# Fitting an antibody to a Streptomyces carrier domain

The starting design is an antibody Fv that rests its loops on an acidic, partly aromatic face of a carrier domain-containing protein from Streptomyces. Every structure and outcome here is computed, and none is measured.

Target sequence: MDTPQAAHDRDIAWRIGRQVRSLLAVPDALTDDELAWADLFDHGLTSKEALVLVAWLKDEFGVNVQPRVVWGDPYVAALTELVASGGNGR

Starting design: VH: EVQLVQSGAEVKKPGESLRISCKGSGYTFTSYWIEWVRQMPGKGLEWMGDIYPRVSYTNYSPSFQGHVTISADKSISTAYLQWSSLKASDTAMYYCARNKSPGLPKDLYWGQGTLVTVSS VL: DIVMTQTPLSLPVTPGEPASISCKSSQSLIDVGGYVDLLTWYLQKPGQSPQLLIYWASKRASGVPDRFSGSGSGTDFTLKISRVEAEDVGVYYCQNRKLRSSTFGQGTKLEIK

Predicted starting complex, target first:
Amino acid sequence: MDTPQAAHDRDIAWRIGRQVRSLLAVPDALTDDELAWADLFDHGLTSKEALVLVAWLKDEFGVNVQPRVVWGDPYVAALTELVASGGNGR
Amino acid sequence: EVQLVQSGAEVKKPGESLRISCKGSGYTFTSYWIEWVRQMPGKGLEWMGDIYPRVSYTNYSPSFQGHVTISADKSISTAYLQWSSLKASDTAMYYCARNKSPGLPKDLYWGQGTLVTVSS
Amino acid sequence: DIVMTQTPLSLPVTPGEPASISCKSSQSLIDVGGYVDLLTWYLQKPGQSPQLLIYWASKRASGVPDRFSGSGSGTDFTLKISRVEAEDVGVYYCQNRKLRSSTFGQGTKLEIK
């Protein structure tokens, strides 16, 4: 669609969004763009799910993310940014 | 009903300290960011930073990093903006605003503002 | 930092006529997932706190009249008022809401001439 980097980033977002839908209580009616900026605490994010998500991010993308980073920025869009930048939140 | 009530106007001298407040009610305080915005007299809006009280996570604009401190007291649903040493250039209106999501600001709600005047 | 540039800075308008305000960002405001443009518009009426008009470049906030519309993508955005009313007087701001870089444009003062 766009540049190769833009297509890559959209793929990351799609994959994280699907994992989040599988892991948490996300309504089917919530669109992908709404989910990207939904506060995951509203959808059942706990310390257990944060650990599962962090482990999955490492397995899927090779990116190390600390659970407290997820808690401080509990949005699919924020996780996508971290993965797209290689896990360096700078 | 949602309310953000800011502390009253302040008249201060350069070098003095100051802490102004923003008290939220009518919603779950810890579930929303509190953002701070400066507006100097006759000038535009400047985003200063924010805090997510649930985890005390803060962000600062580079222009304000090291110049102000943003904090919150969850037990009284109150956010703070603080200077250790005011300058005349800190004279401005200061707004707080609550926001559910940085990228989806549809639930954004603004406080009434606090006028801070710093003059020698 | 993402620089937000508004034009014009002053906009005198005859009541009932259209108005258009441009906002340009120094970097793309499309979120990294490519779903939305993280561009927000506000109105600050005289003596009031700012109020949200538009988010995601084109979505009207609750209670905002349909004469307000936003458009654009990437780096170029436009706010339009199809027919200006006296109550629309004030300063209009765009704001980027991309993570870690939240900046406002300079403002556009809309006045009735």

Numbering runs sequentially along each chain, without an antibody scheme. Heavy CDR-H2 lies against target D39, F41, W71 and G72, while CDR-H3 reaches target W37, D39, D42 and Y75. Light CDR-L1 spans helical residues including target D33 and E81, and CDR-L3 meets target D73. Each variant is built on and compared with the template, the best design so far.

## 1. What do heavy S31→D, S101→T and G103→L do?

They are predicted to impair binding severely, leaving no reliable pose. In the template, heavy S101 hydrogen-bonds to the backbone of target W37, and G103 grazes that residue. Larger side chains may crowd this turn, while heavy D31 could repel nearby target D39.

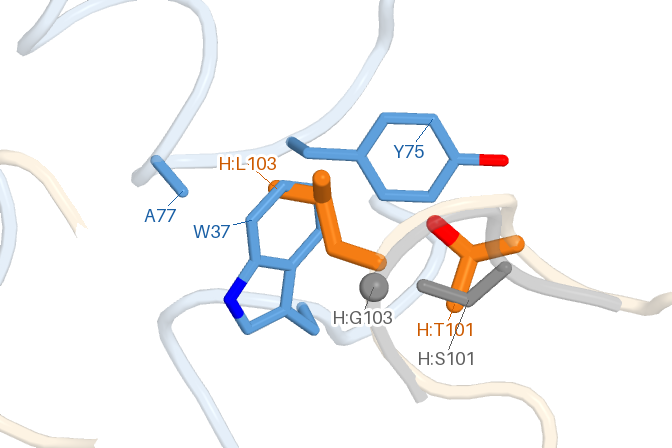
Heavy S101→T and G103→L overlaid on the template's pose near target W37 and Y75, with old side chains gray, new ones orange and target residues blue. Here and below, any dashes link polar atoms that lie close in one sampled model; a bond that most other predictions lack is treated as absent in the text.

## 2. How does the template take heavy P102→V with light V32→S and L99→M?

Predicted binding is weaker. Heavy P102 lies against target Y75, whereas valine only brushes target D73. Light S32 adds hydrogen bonding to target E81, but the pose shifts, and heavy W33 and Y52 lose their bonds to target Y75 and D39. Proline's rigidity may help hold CDR-H3 in place.

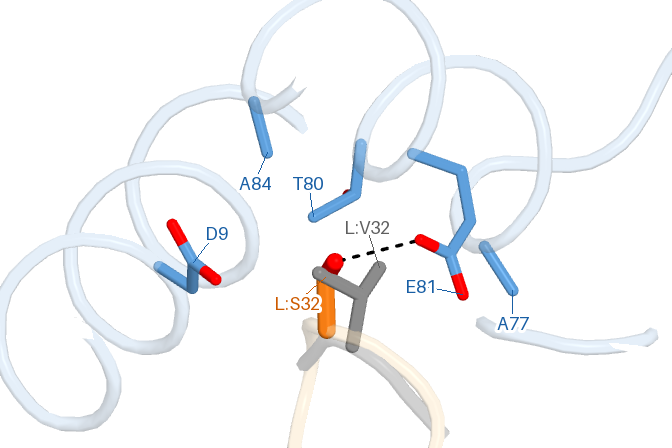
Light V32→S beside target D9, T80 and E81.

## 3. What follows from heavy K100→A and L104→V with light V32→I?

The calculation strongly disfavors them and settles on no dependable pose. Heavy K100 forms salt bridges with target D39 and D42, which alanine cannot make. That is a plausible cause, though heavy L104, against target W37, and light V32, against target T80 and E81, change too.

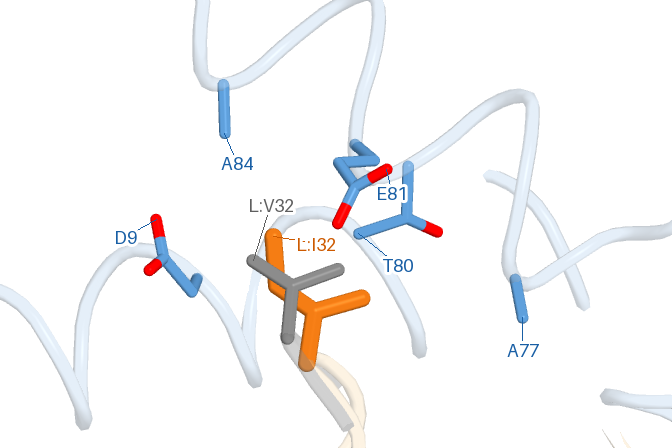
Light V32→I with target D9, T80 and E81.

## 4. What happens with heavy P102→E and G103→E?

Predicted binding is much weaker, and the pose is uncertain. The proline against target Y75 and the glycine beside target W37 both become acids, probably a poor match for aromatic rings surrounded by negative charge.

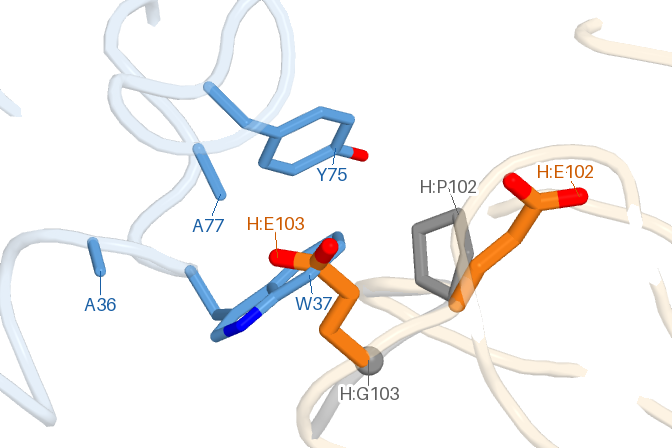
Heavy P102→E and G103→E overlaid on the template's pose near target W37 and Y75.

## 5. How do heavy R54→A and G103→Y fare with light Y35→F?

The set is disfavored by the calculation. Heavy position 54 loses its contact with target F41. Heavy Y103 finds target W37, D73 and A78, and light F35 leaves target D32 for A13, A36 and A77. These gains come with a shifted pose that breaks the bonds from heavy W33 and Y52 to target Y75 and D39.

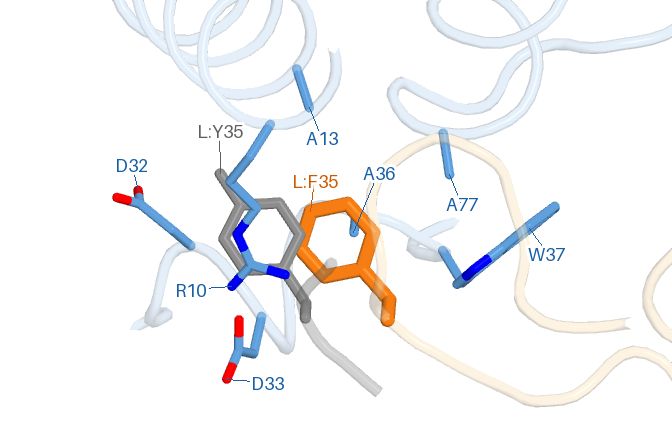
Light Y35→F among target A13, D32, D33, A36 and A77.

## 6. What do light Y35→W, A57→V and L99→V bring?

They are predicted to improve binding, and all three enter the template. Light W35 keeps tyrosine's contacts with target D32 and D33 and adds A13 and A36, whose small side chains plausibly leave room for a broad ring. Neither valine touches the target consistently, so tryptophan is the likeliest contributor, though it is not tested alone.

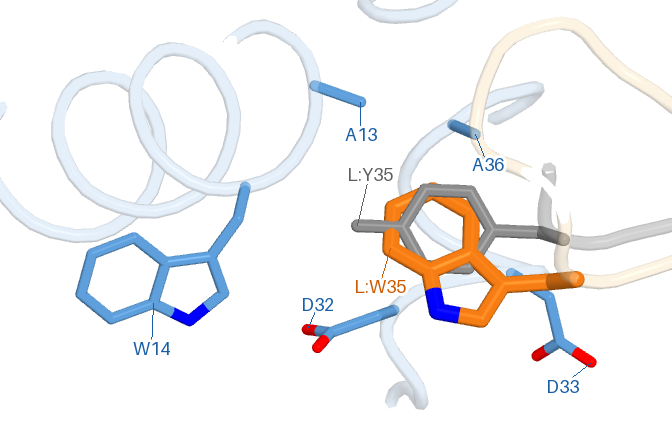
Light Y35→W beside target A13, D32, D33 and A36.

## 7. Where do heavy R54→E and L104→W lead?

They lead to weaker predicted binding. Heavy W104 extends from target W37 to E34 and A38, but E54 gives up arginine's contact with target F41, and heavy Y52 loses its bond to target D39. The extra packing apparently cannot offset the losses around CDR-H2.

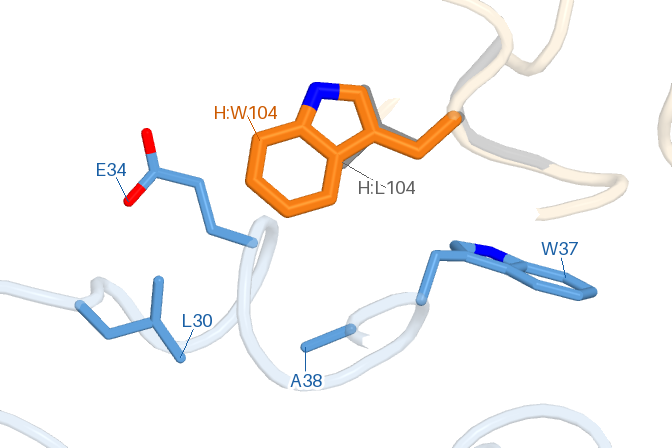
Heavy L104→W with target E34, W37 and A38.

## 8. What comes of heavy R54→M, V55→D and S101→A?

The calculation strongly disfavors this variant and cannot place it reliably. The original residues touch target F41, W71 and W37, respectively. Alanine lacks serine's hydrogen-bonding hydroxyl, and the CDR-H2 substitutions make that loop more negative opposite an acidic surface; either could matter.

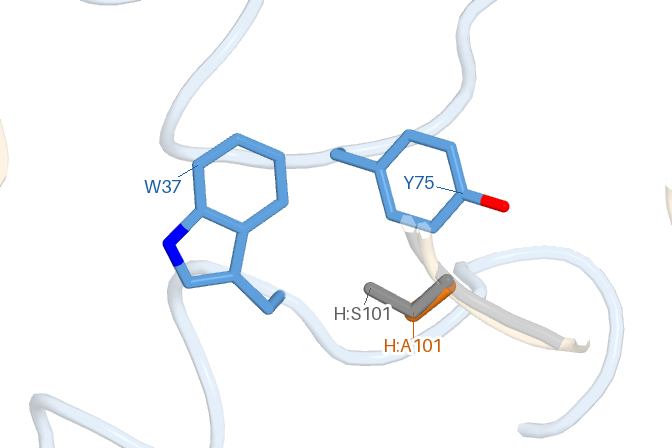
Heavy S101→A overlaid on the template's pose near target W37 and Y75.

## 9. What about heavy G103→R and L104→Y with light W35→Y?

Predicted binding is far weaker, with no trustworthy pose. Restoring light Y35 may forfeit target A13 and A36, but the starting design docks with that tyrosine. Suspicion therefore falls on the added CDR-H3 bulk beside target W37.

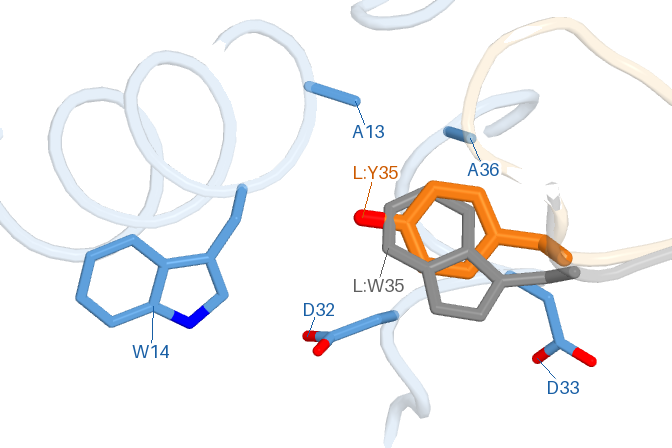
Light W35→Y overlaid on the template's pose near target A13, D32, D33 and A36.

## 10. How does the calculation judge heavy R54→H, S101→R and P102→I?

It disfavors them heavily, and the pose is again unresolved. In the template, heavy R54 touches target F41, S101 bonds to target W37, and P102 rests against target W37 and Y75. Arginine at 101 complements the target's charge but may be too large there.

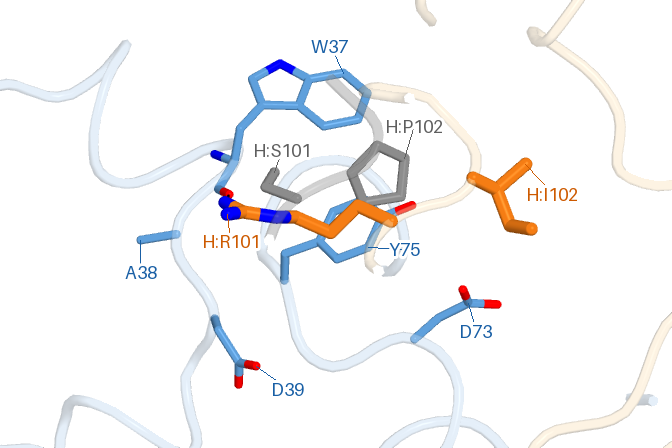
Heavy S101→R and P102→I near target W37, D39 and Y75.

## 11. What is the effect of heavy Y52→W and R54→S with light V36→T?

They are predicted to impair binding sharply. Heavy Y52 bonds to target D39 and lies against F41 and P74, while tryptophan only skims the area. Heavy S54 and V55 lose target F41 and W71, and light T36 loses target D33. Much of CDR-H2 seems to let go.

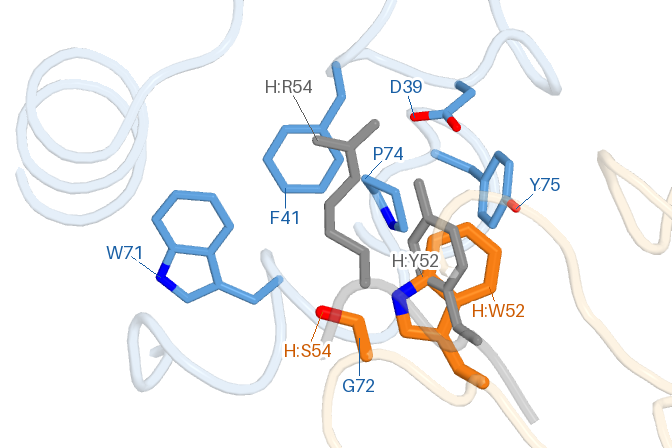
Heavy Y52→W and R54→S near target D39, F41 and P74.

## 12. What changes with heavy Y57→Q and K100→R plus light D31→G?

Predicted binding weakens. Heavy R100 keeps the salt bridge to target D42 but loses lysine's contacts with D39 and its backbone bond to Y75, suggesting that shape matters alongside charge. Heavy Q57 still touches target G72, while light G31 gives up aspartate's hydrogen bond to target W37.

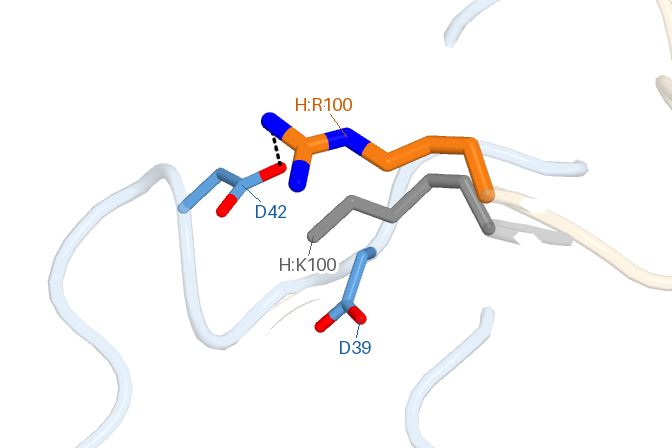
Heavy K100→R with target D39 and D42.

## 13. What do heavy Y52→R and light K98→R do together?

Predicted binding is stronger, and both join the template. Heavy R52 turns a hydrogen bond with target D39 into a salt bridge, keeps F41 and P74, and bonds to Y75. Light R98 pairs with target E81, which lysine does not steadily reach. Both plausibly suit this acidic face, although heavy L104 loses target W37.

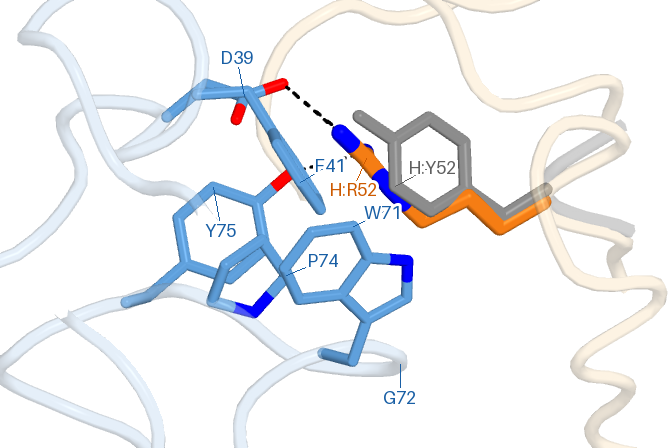
Heavy Y52→R among target D39, F41, P74 and Y75.

## 14. How does heavy N99→V fare with light V36→P and R100→Y?

The combination is predicted to impair binding. Light Y100 replaces a salt bridge to target D73 with a neutral hydrogen bond and packing, probably a poor trade. Light P36 keeps target D33, and heavy position 99 makes no lasting contact either way. Light D31 also loses its bond to target W37.

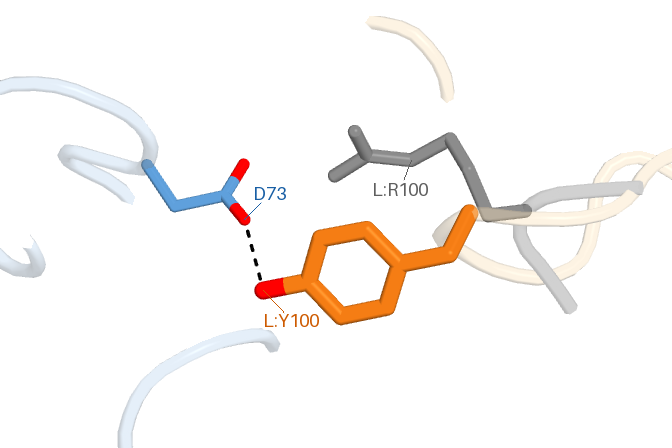
Light R100→Y beside target D73.

## 15. What results from heavy P53→L and V55→Q with light V36→P?

The calculation favors this variant, which becomes the template. Heavy Q55 keeps valine's contact with target W71, adds F41 and bonds to the G72 backbone, plausibly helped by its longer, neutral side chain. Heavy Y57 gains bonds to target G72 and D73, though R52 loses its salt bridge to D39. Heavy L53 makes no steady contact, and light P36 stays on target D33.

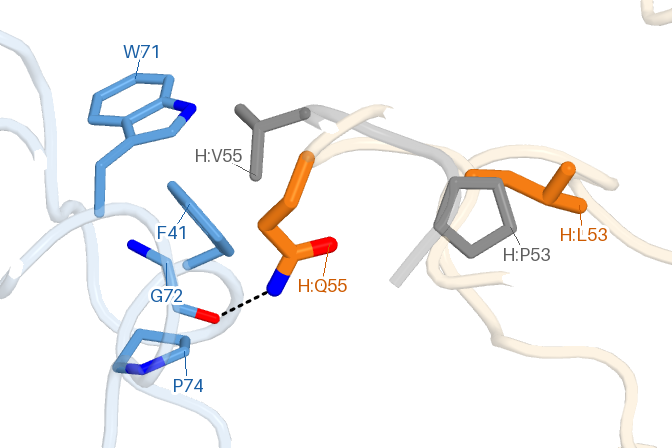
Heavy V55→Q and P53→L near target F41, W71 and G72.

## 16. What happens with heavy G103→P and light G34→Y?

Predicted binding is much weaker. Light Y34 settles against target R10, which glycine only grazes, but heavy P103 loses touch with target W37. Heavy K100 gains a salt bridge to target D39 yet loses its packing and its backbone bond to Y75, perhaps because proline reshapes the loop. Light D31 also comes near the like-charged target E81.

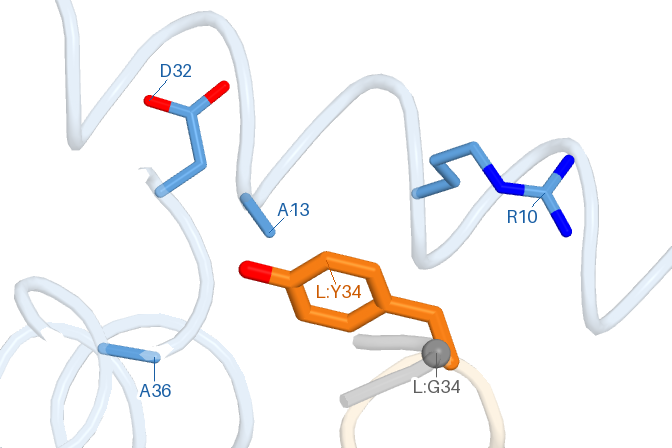
Light G34→Y near target R10, A13 and D32.

## What this target wants

The best design is variant 15, with a confidently modelled interface and far stronger predicted binding than the start. It carries heavy Y52→R, P53→L and V55→Q, and light Y35→W, V36→P, A57→V, K98→R and L99→V.

Final design: VH: EVQLVQSGAEVKKPGESLRISCKGSGYTFTSYWIEWVRQMPGKGLEWMGDIRLRQSYTNYSPSFQGHVTISADKSISTAYLQWSSLKASDTAMYYCARNKSPGLPKDLYWGQGTLVTVSS VL: DIVMTQTPLSLPVTPGEPASISCKSSQSLIDVGGWPDLLTWYLQKPGQSPQLLIYWVSKRASGVPDRFSGSGSGTDFTLKISRVEAEDVGVYYCQNRRVRSSTFGQGTKLEIK

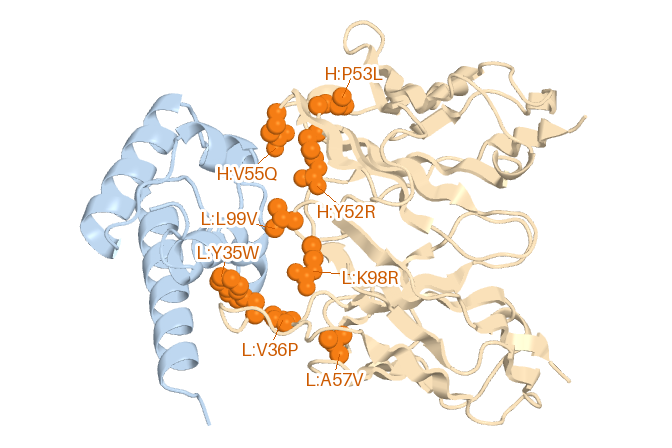
The whole final complex, with the target pale blue, the binder pale orange and side chains that differ from the start as orange spheres.

The predictions favor positive charges placed at the target's acids: heavy K100 at D42 and light R100 at D73. Heavy R52 and light R98 arrive with a predicted gain, but their salt bridges do not persist in the final model.

They also favor covering the target's aromatics. Heavy R54 and Q55 lie on F41, with Q55 also reaching W71 and, like heavy Y57, bonding to the G72 backbone. Heavy S101, P102 and L104 surround W37, joined by the nonpolar light L38 and V99. The broad ring of light W35 covers the target's alanine-rich patch, while light V32 rests on T80 and E81, and light W56 on D33 and E34.

The predictions argue against adding acids to the heavy loops, replacing heavy R54, or disturbing the compact CDR-H3 run from K100 to L104, including its glycine. Every variant that does so is disfavored, though substitutions always come in groups, so each position's role remains an inference.